# Fitting a helical minibinder to a SiaC family protein

The target is a SiaC family regulatory phosphoprotein domain-containing protein from Cytophagales. Its binding site is mostly helical, with nonpolar side chains lying between charged ones.

Target sequence: MKSIFIKQTNKSPEVNFNYDTGELKITGNSLVQNSYEFYTPLLEWIDDYVRAPKAKNTKVYIKVVYFTTDASGFFIKILKRLEQLAMANHLVIIKWYYEEGDVDMRETISMFKSLVPQLNLEPIVVKEVF

Starting minibinder, 79 residues: DEREDRLIELVKEFFILRELRKSLPPGGPDYRYFRSKLRRVKSLMRKFARGEGTEEDYEELASLIEIMIEYMERRMEEQ

Co-folded model of the target and the binder:
């Protein structure tokens, strides 16, 4: 199975999904005009990954300051798939970084946790995400 | 699962309402109304995050979001 790398732009995050290591990274803001076009290939990759992961553990790193409402639906779908993997006795740790004082992102992470209660989704506060 | 899809939609609607509150005059009745309701929504979602959410909590969450949306639609029609 092939890893995915998408270079960051002013309107889209960098994506680095490493099949061999199980390290999945999303870094940057999501302001894409067509969230469906950007995220659907990532969801399909995640579907294939959770069906047959190579790594023993999956580590996810999310560094996003802003994303559109349309993108939020895709983030939720990614998290739901990772929750299914975690429920199959695979160690999944998700670190979602947010800036000190960003109460909106802290609340957003909390709302996402409520949708995936079986997933180890850890909010990590830092001075600067980027 | 229909409940799962409903919860996802409610969270998306929460994000919309949170952004709308930011556009309201601070200290006004609409701002205070939203602040109060969104505070309760967040409290309920924290229960779900801890695995403590009940069916009654879900019903309250859905009702709060629907009432807030209806409130703002009526206010926009009056303007």
């Amino acid at each position: 199975m092939k890893s995915i790398f998408i270079k960051q732009t002013n309107k889209s995050p960098e994506v680095n999904f490493n099949y061999d290591t199980g390290e999945l990274k999303i870094t940057g803001n999501s302001l894409v005009q067509n969230s469906y076009e950007f995220y659907t290939p990532l969801l399909e990759w995640i579907d294939d990954y959770v069906r047959a992961p190579k790594a023993k553990n999956t580590k996810v790193y999310i560094k996003v300051v802003y994303f559109t409402t349309d993108a939020s639906g895709f983030f939720i779908k990614i998290l739901k798939r990772l929750e299914q993997l975690a429920m199959a006795n695979h160690l999944v740790i998700i670190k979602w970084y947010y800036e000190e004082g960003d109460v909106d992102m802290r609340e957003t992470i909390s709302m996402f946790k409520s949708l995936v209660p079986q997933l180890n989704l850890e909010p990590i506060v830092v001075k600067e995400v980027f | 699962d229909e409940r799962e899809d409903r919860l996802i939609e409610l969270v998306k609607e929460f994000f919309i309402l949170r952004e709308l509150r930011k556009s309201l005059p601070p200290g006004g009745p609409d701002y205070r109304y939203f602040r109060s309701k969104l505070r309760r929504v967040k409290s309920l979602m924290r229960k779900f995050a801890r695995g403590e959410g009940t069916e009654e909590d879900y019903e309250e969450l859905a009702s709060l979001i629907e009432i807030m949306i209806e409130y703002m639609e009526r206010r926009m029609e009056e303007q």

All structures and binding effects here are computed rather than measured, and may be mistaken. Each round mutates the template, the best binder so far.

## Helix 1 and its neighbours on helix 2

Q: Is the target predicted to be bound less tightly after F15I and R18H?

A: Yes, far less tightly, and the template stays. Binder F15 rests against target S72, T108, M111 and F112, while binder R18 forms salt bridges with target D104 and E107. The variant has no reliable bound pose. Losing the phenyl ring, the long cationic side chain or both could be responsible.

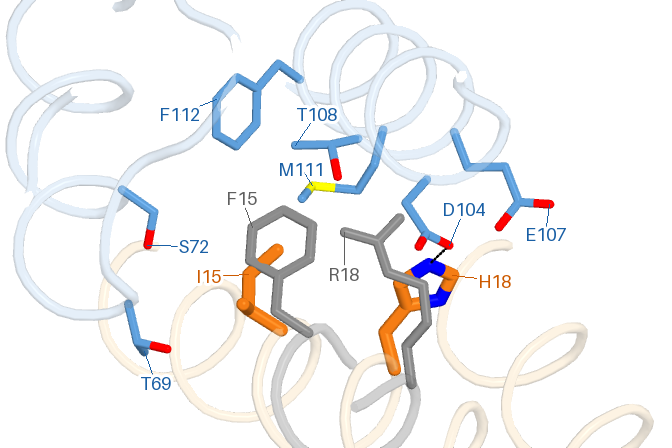
F15I and R18H near target D104, E107, M111 and F112, with old side chains gray, new ones orange and target residues blue. The close-ups each come from a single predicted structure, whose polar contacts are dashed; the text counts only contacts that most of the models share.

Q: Explain whether the I16L, V41T variant gains or loses predicted affinity compared with the template.

A: It loses predicted affinity and is discarded. Binder I16 touches target T69, whereas binder V41 has no steady target contact. The variant cannot be placed confidently. Leucine's different branching may fit poorly, or polar threonine may disturb the binder's own packing.

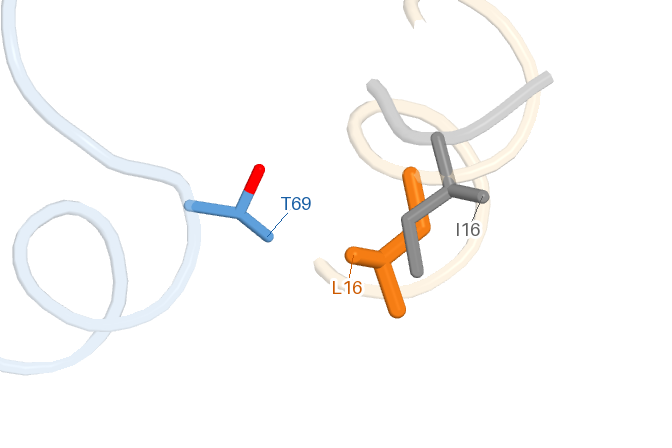
I16L beside target T69.

Q: Could you tell me whether E4K, L7R, K42N and A49R improve affinity?

A: No, predicted affinity drops sharply, so none is kept. Binder E4 and K42 pair with target K80 and E107, respectively; binder L7 grazes target L115, and binder A49 meets target S114. No dependable pose remains. The mutations reverse one paired charge, remove another and add bulky cations, any of which might hurt.

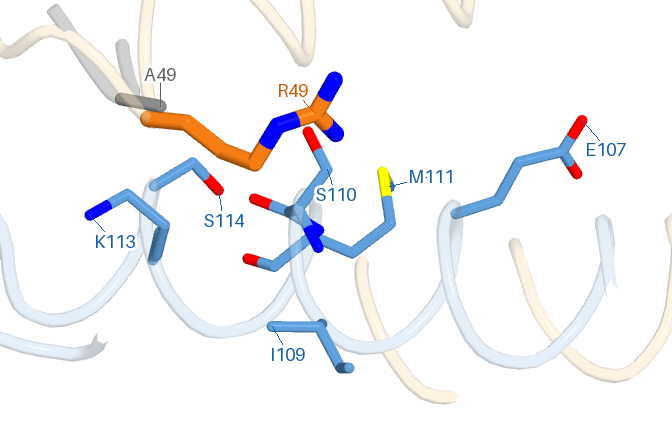
A49R laid onto the template's pose, near target M111, K113 and S114.

Q: Predict the effect of I8T and R18Y on complex formation.

A: Complex formation is predicted to be favoured, and this variant becomes the template. Binder position 8 moves from target I76 to G73 and K77. Binder Y18 gives up arginine's salt bridges but still packs against and hydrogen-bonds to target D104.

The pose shifts too. Binder E4 switches its salt bridge from target K80 to R81, binder L7 settles onto target I76 and K80, and binder V11 leaves target M111 and L115. The gain may come from this reseating, which cannot be assigned to either mutation alone.

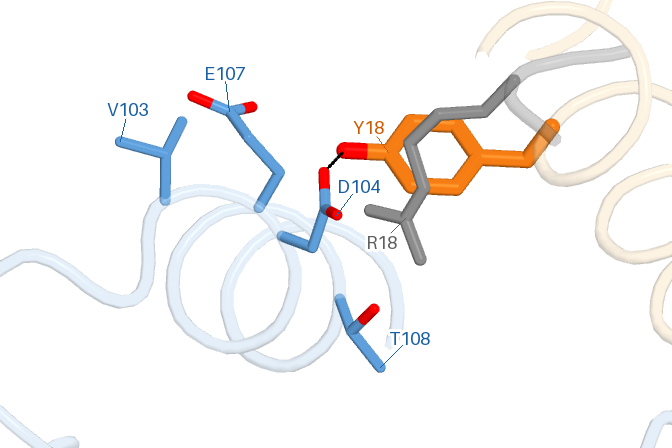
R18Y near target V103, D104, E107 and T108.

Q: Is the K12Y, E19F variant better, worse or the same for binding?

A: Far worse, by prediction, and the template is unchanged. Binder K12 lies against target T69 and G73 and pairs with D70; binder E19 only brushes target Y66. The variant's placement is uncertain. Exchanging charged, flexible side chains for rings may crowd this edge.

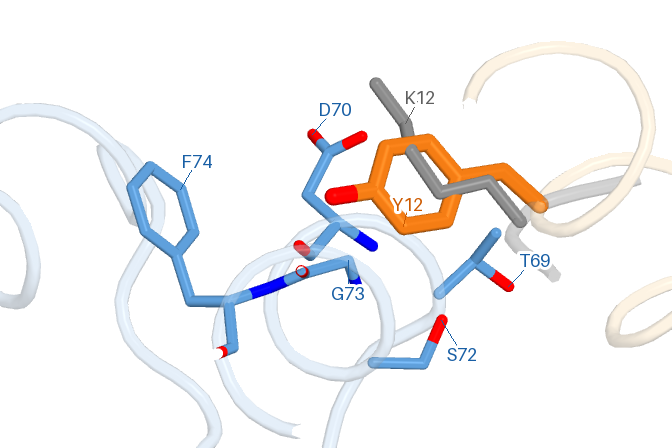
K12Y laid onto the template's pose, near target T69, D70 and G73.

## The nonpolar centre and the end of helix 2

Q: Is the target expected to be bound less tightly after L7M, K12P, F15L and I16V?

A: Yes, far less tightly, and the set is dropped. In the template, L7 contacts target I76 and K80, binder K12 and I16 meet target T69, and binder F15 fills a pocket including target F67 and F112. No convincing complex emerges. Proline may break helix 1, since it lacks a backbone hydrogen-bond donor, and leucine may underfill the pocket.

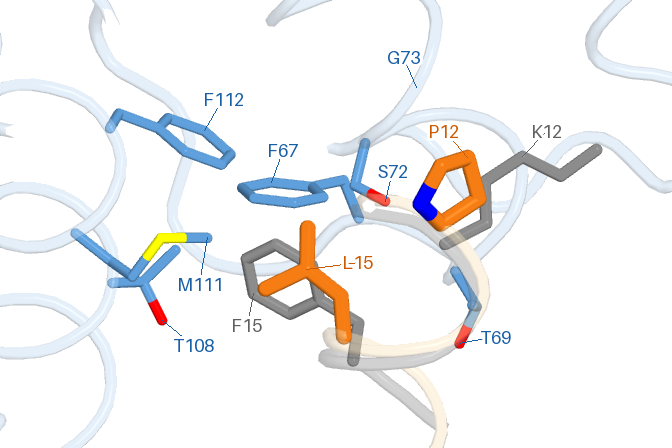
F15L and K12P near target F67, T69, G73 and F112.

Q: Does the F15I, A49V variant gain or lose affinity?

A: It loses a great deal of predicted affinity and is not retained. Binder F15 occupies the pocket, while binder A49 touches target L115 and hydrogen-bonds through its backbone to target K80. Without a trustworthy new pose, the cause is an inference: isoleucine may not replace a flat ring, or valine may obstruct that close backbone approach.

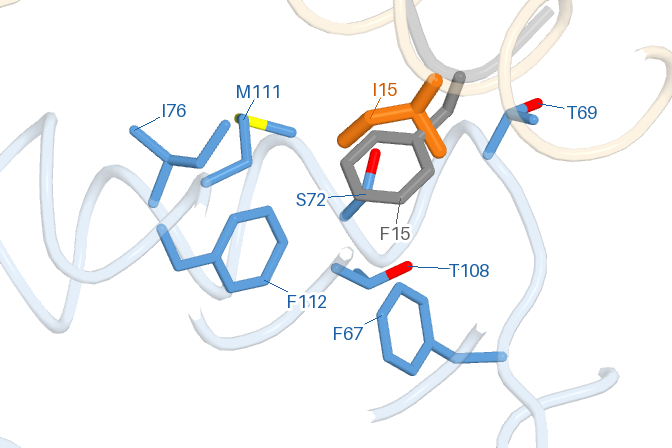
F15I among target F67, S72, T108, M111 and F112.

Q: Please tell me whether E4H, L7S, F15H and A49L improve affinity.

A: No, computed affinity falls steeply, and the template stands. The original residues contact target R81, I76, the pocket and L115, respectively, and the variant has no settled pose. Histidine keeps a ring at binder position 15, though a smaller, more polar one. Its effect cannot be separated from the other changes.

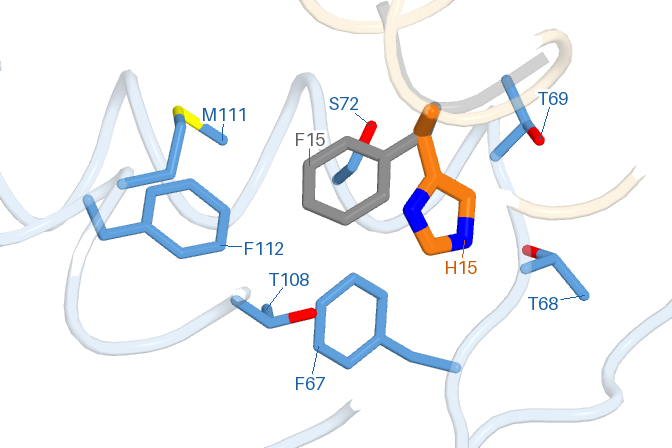
F15H laid onto the template's pose, near target F67, T108 and F112.

Q: What do F14M and A49D do to complex formation?

A: It is predicted to be strongly disfavoured, so neither is kept. Binder F14 leans on target M111, and binder A49 on target L115. The model loses confidence in the pose even with binder F15 intact. Putting a carboxylate against leucine may be costly, as may removing the ring beside methionine.

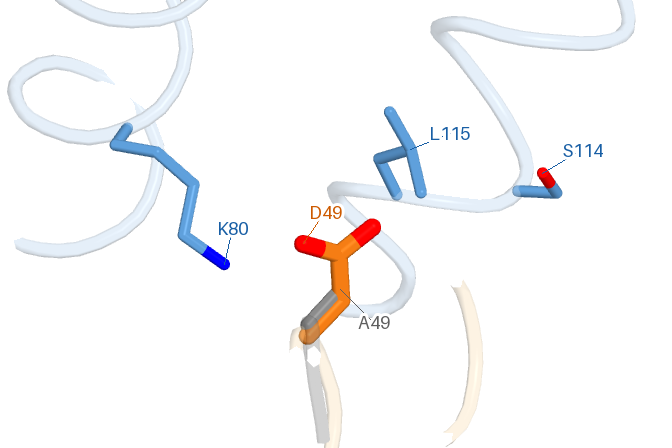
A49D laid onto the template's pose, near target K80, S114 and L115.

Q: Is the F15Y, M45L variant better, worse or the same as the template?

A: Much worse in predicted binding, and it is set aside. Binder F15 sits against target F67 and F112, and binder M45 reaches target L115. The variant cannot be positioned reliably. Tyrosine's hydroxyl may lack room or a partner in the pocket, or leucine may lack methionine's reach.

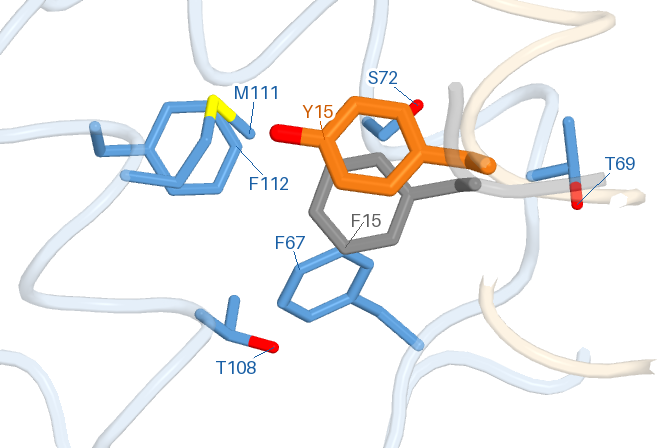
F15Y laid onto the template's pose, near target F67, S72 and F112.

## The polar rim and the supporting helices

Q: Is the target predicted to be bound less tightly after D5E, K12V, E13L and I16K?

A: No, more tightly, and all four enter the template. Binder D5 has no steady contact, but the longer E5 forms a salt bridge with target K77. Binder V12 gives up lysine's bridge to target D70, binder K16 only grazes target T69 where isoleucine packs, and binder position 13 stays off the interface. The new bridge plausibly helps, although this round does not isolate it.

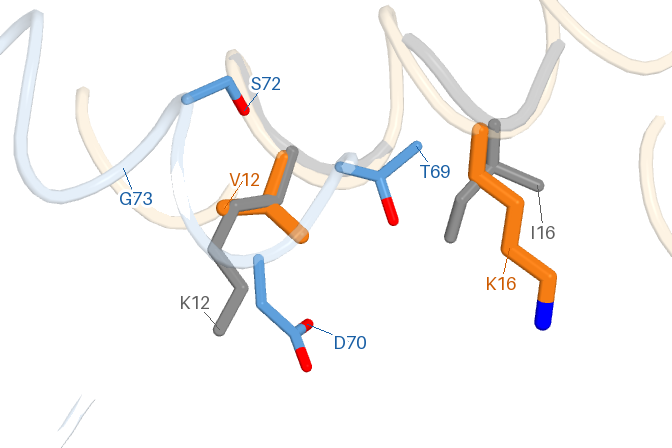
K12V and I16K near target T69, D70, S72 and G73.

Q: Explain whether the E9Q, L61G, M68A, M72L variant gains or loses affinity.

A: It gains greatly in predicted affinity and becomes the template. None of these positions contacts the target steadily, before or after; position 9 is on helix 1 and the rest are on helix 3. Binder M45 moves from target L115 to M111, and binder K22 eases off target D104. These small changes do not explain the gain, which may reflect altered packing within the binder.

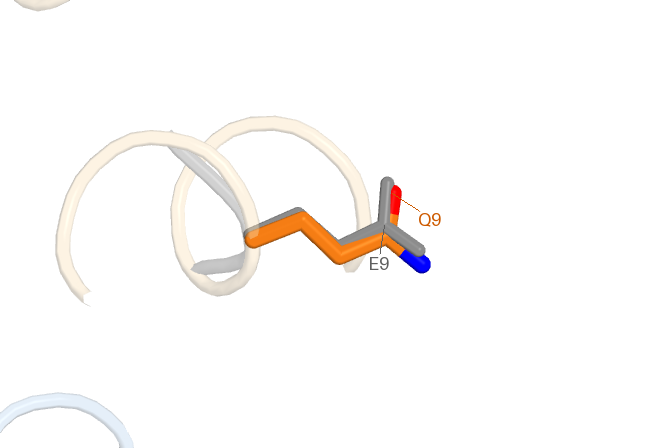
E9Q, with no target residue close enough to draw.

Q: Would you tell me whether E4H and K16L improve affinity?

A: No, modelled affinity drops heavily, and both are discarded. Binder E4 pairs with target R81, and binder K16 now rests on target T69. The variant has no clear binding mode. Histidine cannot supply glutamate's negative charge, but leucine at binder position 16 also appears in an earlier losing variant, so both remain suspects.

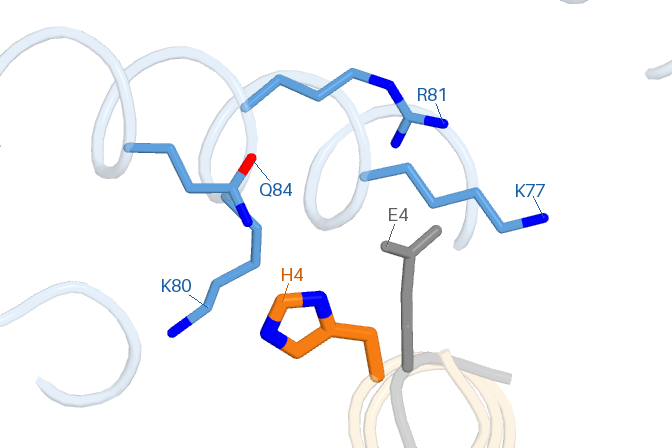
E4H near target K77, K80, R81 and Q84.

Q: Predict the outcome of V12F and K16R for complex formation.

A: They are predicted to leave it about unchanged, so the template keeps V12 and K16. Binder F12 packs against target T69 and D70, which valine merely brushes. Binder R16 preserves the contact with target T69, and binder E19 gains a hydrogen bond to it. This rim seems to accommodate extra contact without rewarding it.

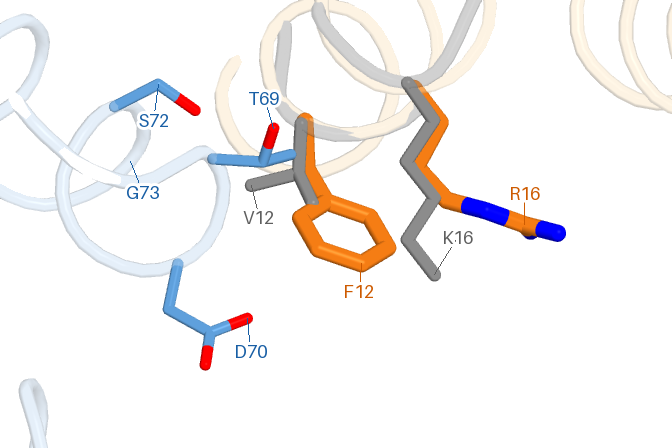
V12F and K16R near target T69, D70, S72 and G73.

## The pocket and its flanks

Q: Is the E4P, F14L, F15A, K22P variant better, worse or the same for binding?

A: Far worse in the prediction, leaving the template as it is. The original residues pair with target R81, cover M111, fill the pocket and graze D104, respectively. No credible pose results. Alanine would leave the pocket largely empty, and the prolines could distort helix 1.

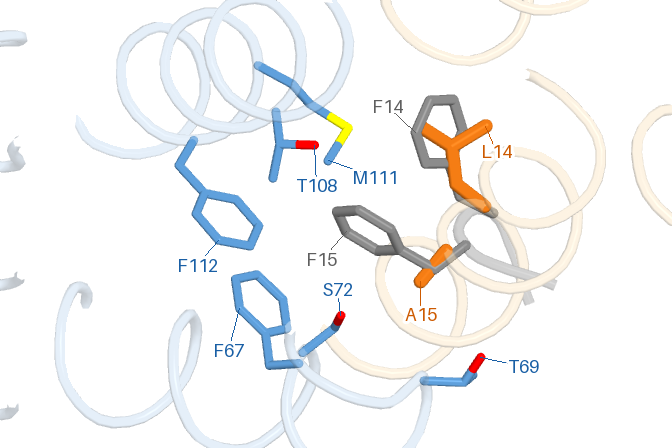
F15A and F14L near target F67, T108, M111 and F112.

Q: Is the target expected to be bound less tightly after R21K and A49G?

A: No, more tightly, and both join the template. Binder K21 keeps arginine's salt bridge to target D104 with less packing. Binder G49 loses alanine's contact with target L115 but keeps the backbone bond to target K80. Binder K22 and M45 gain packing against target D104 and L115, respectively. Removing the methyl group may let helix 2 settle better, though lysine could share the credit.

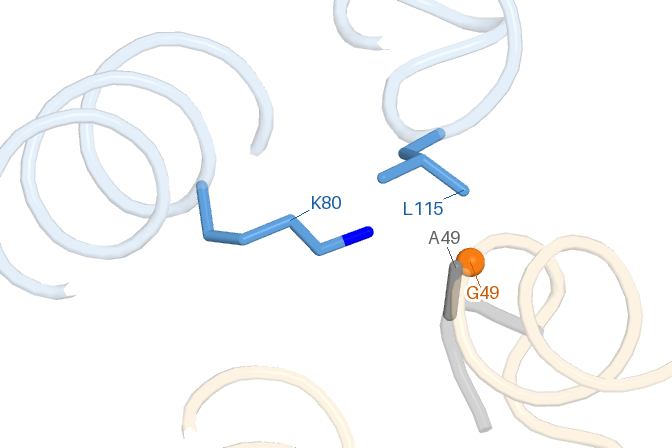
A49G near target K80 and L115.

Q: Does the E19S, M45V variant gain or lose affinity compared with the template?

A: It loses substantially in predicted affinity and is dropped. Binder position 19 touches the target only lightly either way. Binder V45 retains methionine's contact with target L115 and adds M111, and binder K22 gains a bridge to target D104. However, binder L7 leaves target I76 and L115, and binder Y18 loses a hydrogen bond to target E107. The shorter valine may tilt the binder at helix 1's expense, although serine's part is unresolved.

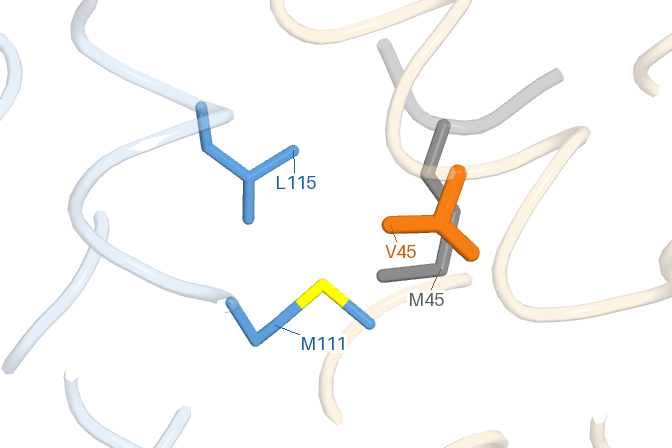
M45V near target M111 and L115.

Q: Could you say whether F15M, K21N, K22F and G49I improve affinity?

A: No, predicted affinity falls sharply, and the template is retained. Binder F15 fills the pocket, binder K21 and K22 meet target D104, and binder G49 bonds to target K80. The variant's pose is unreliable. Losing the ring, removing cations near an aspartate and crowding the backbone contact are all plausible causes.

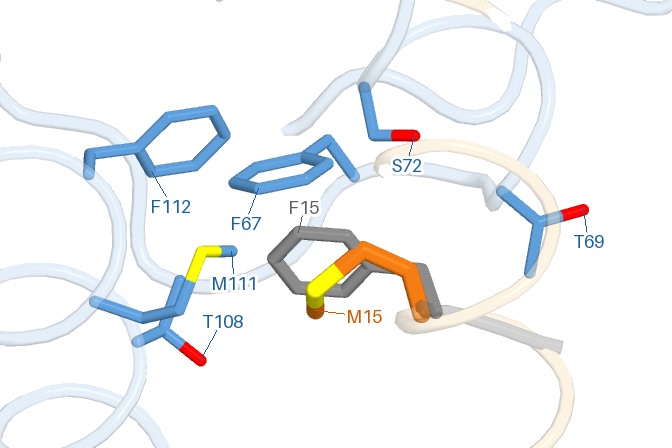
F15M laid onto the template's pose, near target F67, T69, S72 and F112.

## The whole interface

The best design is the template produced by R21K and A49G, which also carries D5E, I8T, E9Q, K12V, E13L, I16K, R18Y, L61G, M68A and M72L. It is predicted to bind far better than the start, with a confidently modelled interface.

Final sequence: DEREERLTQLVVLFFKLYELKKSLPPGGPDYRYFRSKLRRVKSLMRKFGRGEGTEEDYEEGASLIEIAIEYLERRMEEQ

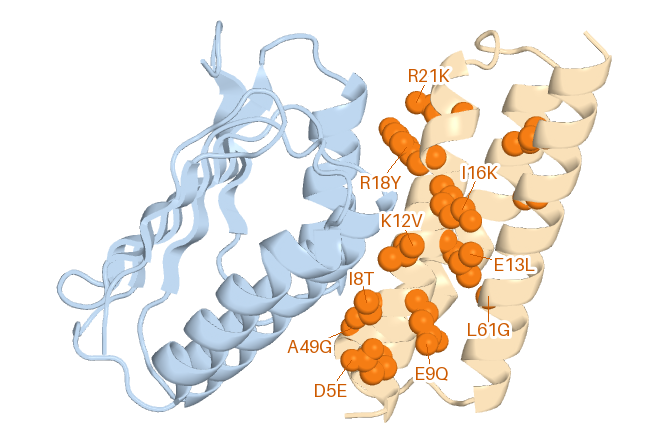
The final complex, with the target pale blue, the binder pale orange and side chains that differ from the start as orange spheres.

At the centre, the predictions favour phenylalanine at binder position 15, against target F67, T69, S72, T108 and F112. Every variant replacing it fares far worse, though each carries other mutations too. Nonpolar binder L7, V11, F14 and M45 extend this patch over target I76, M111 and L115, while the small binder T8 fits against target G73 and K77.

At the edges, they favour complementary polar groups. Acidic binder E4 and E5 face target R81 and K77. Binder Y18 hydrogen-bonds to target D104 and E107, with binder K21 and K22 also meeting that aspartate. Lysine or arginine suits binder position 16 beside target T69. On helix 2, binder R46 hydrogen-bonds to target S114, and glycine or alanine at binder position 49 lets the backbone reach target K80.

The predictions argue against replacing binder F15 or M45, removing the charge at position 4, placing bulk or charge at 49, or putting proline in helix 1. They also favour attention to the supporting fold, since the largest predicted gain comes from mutations with no steady target contact.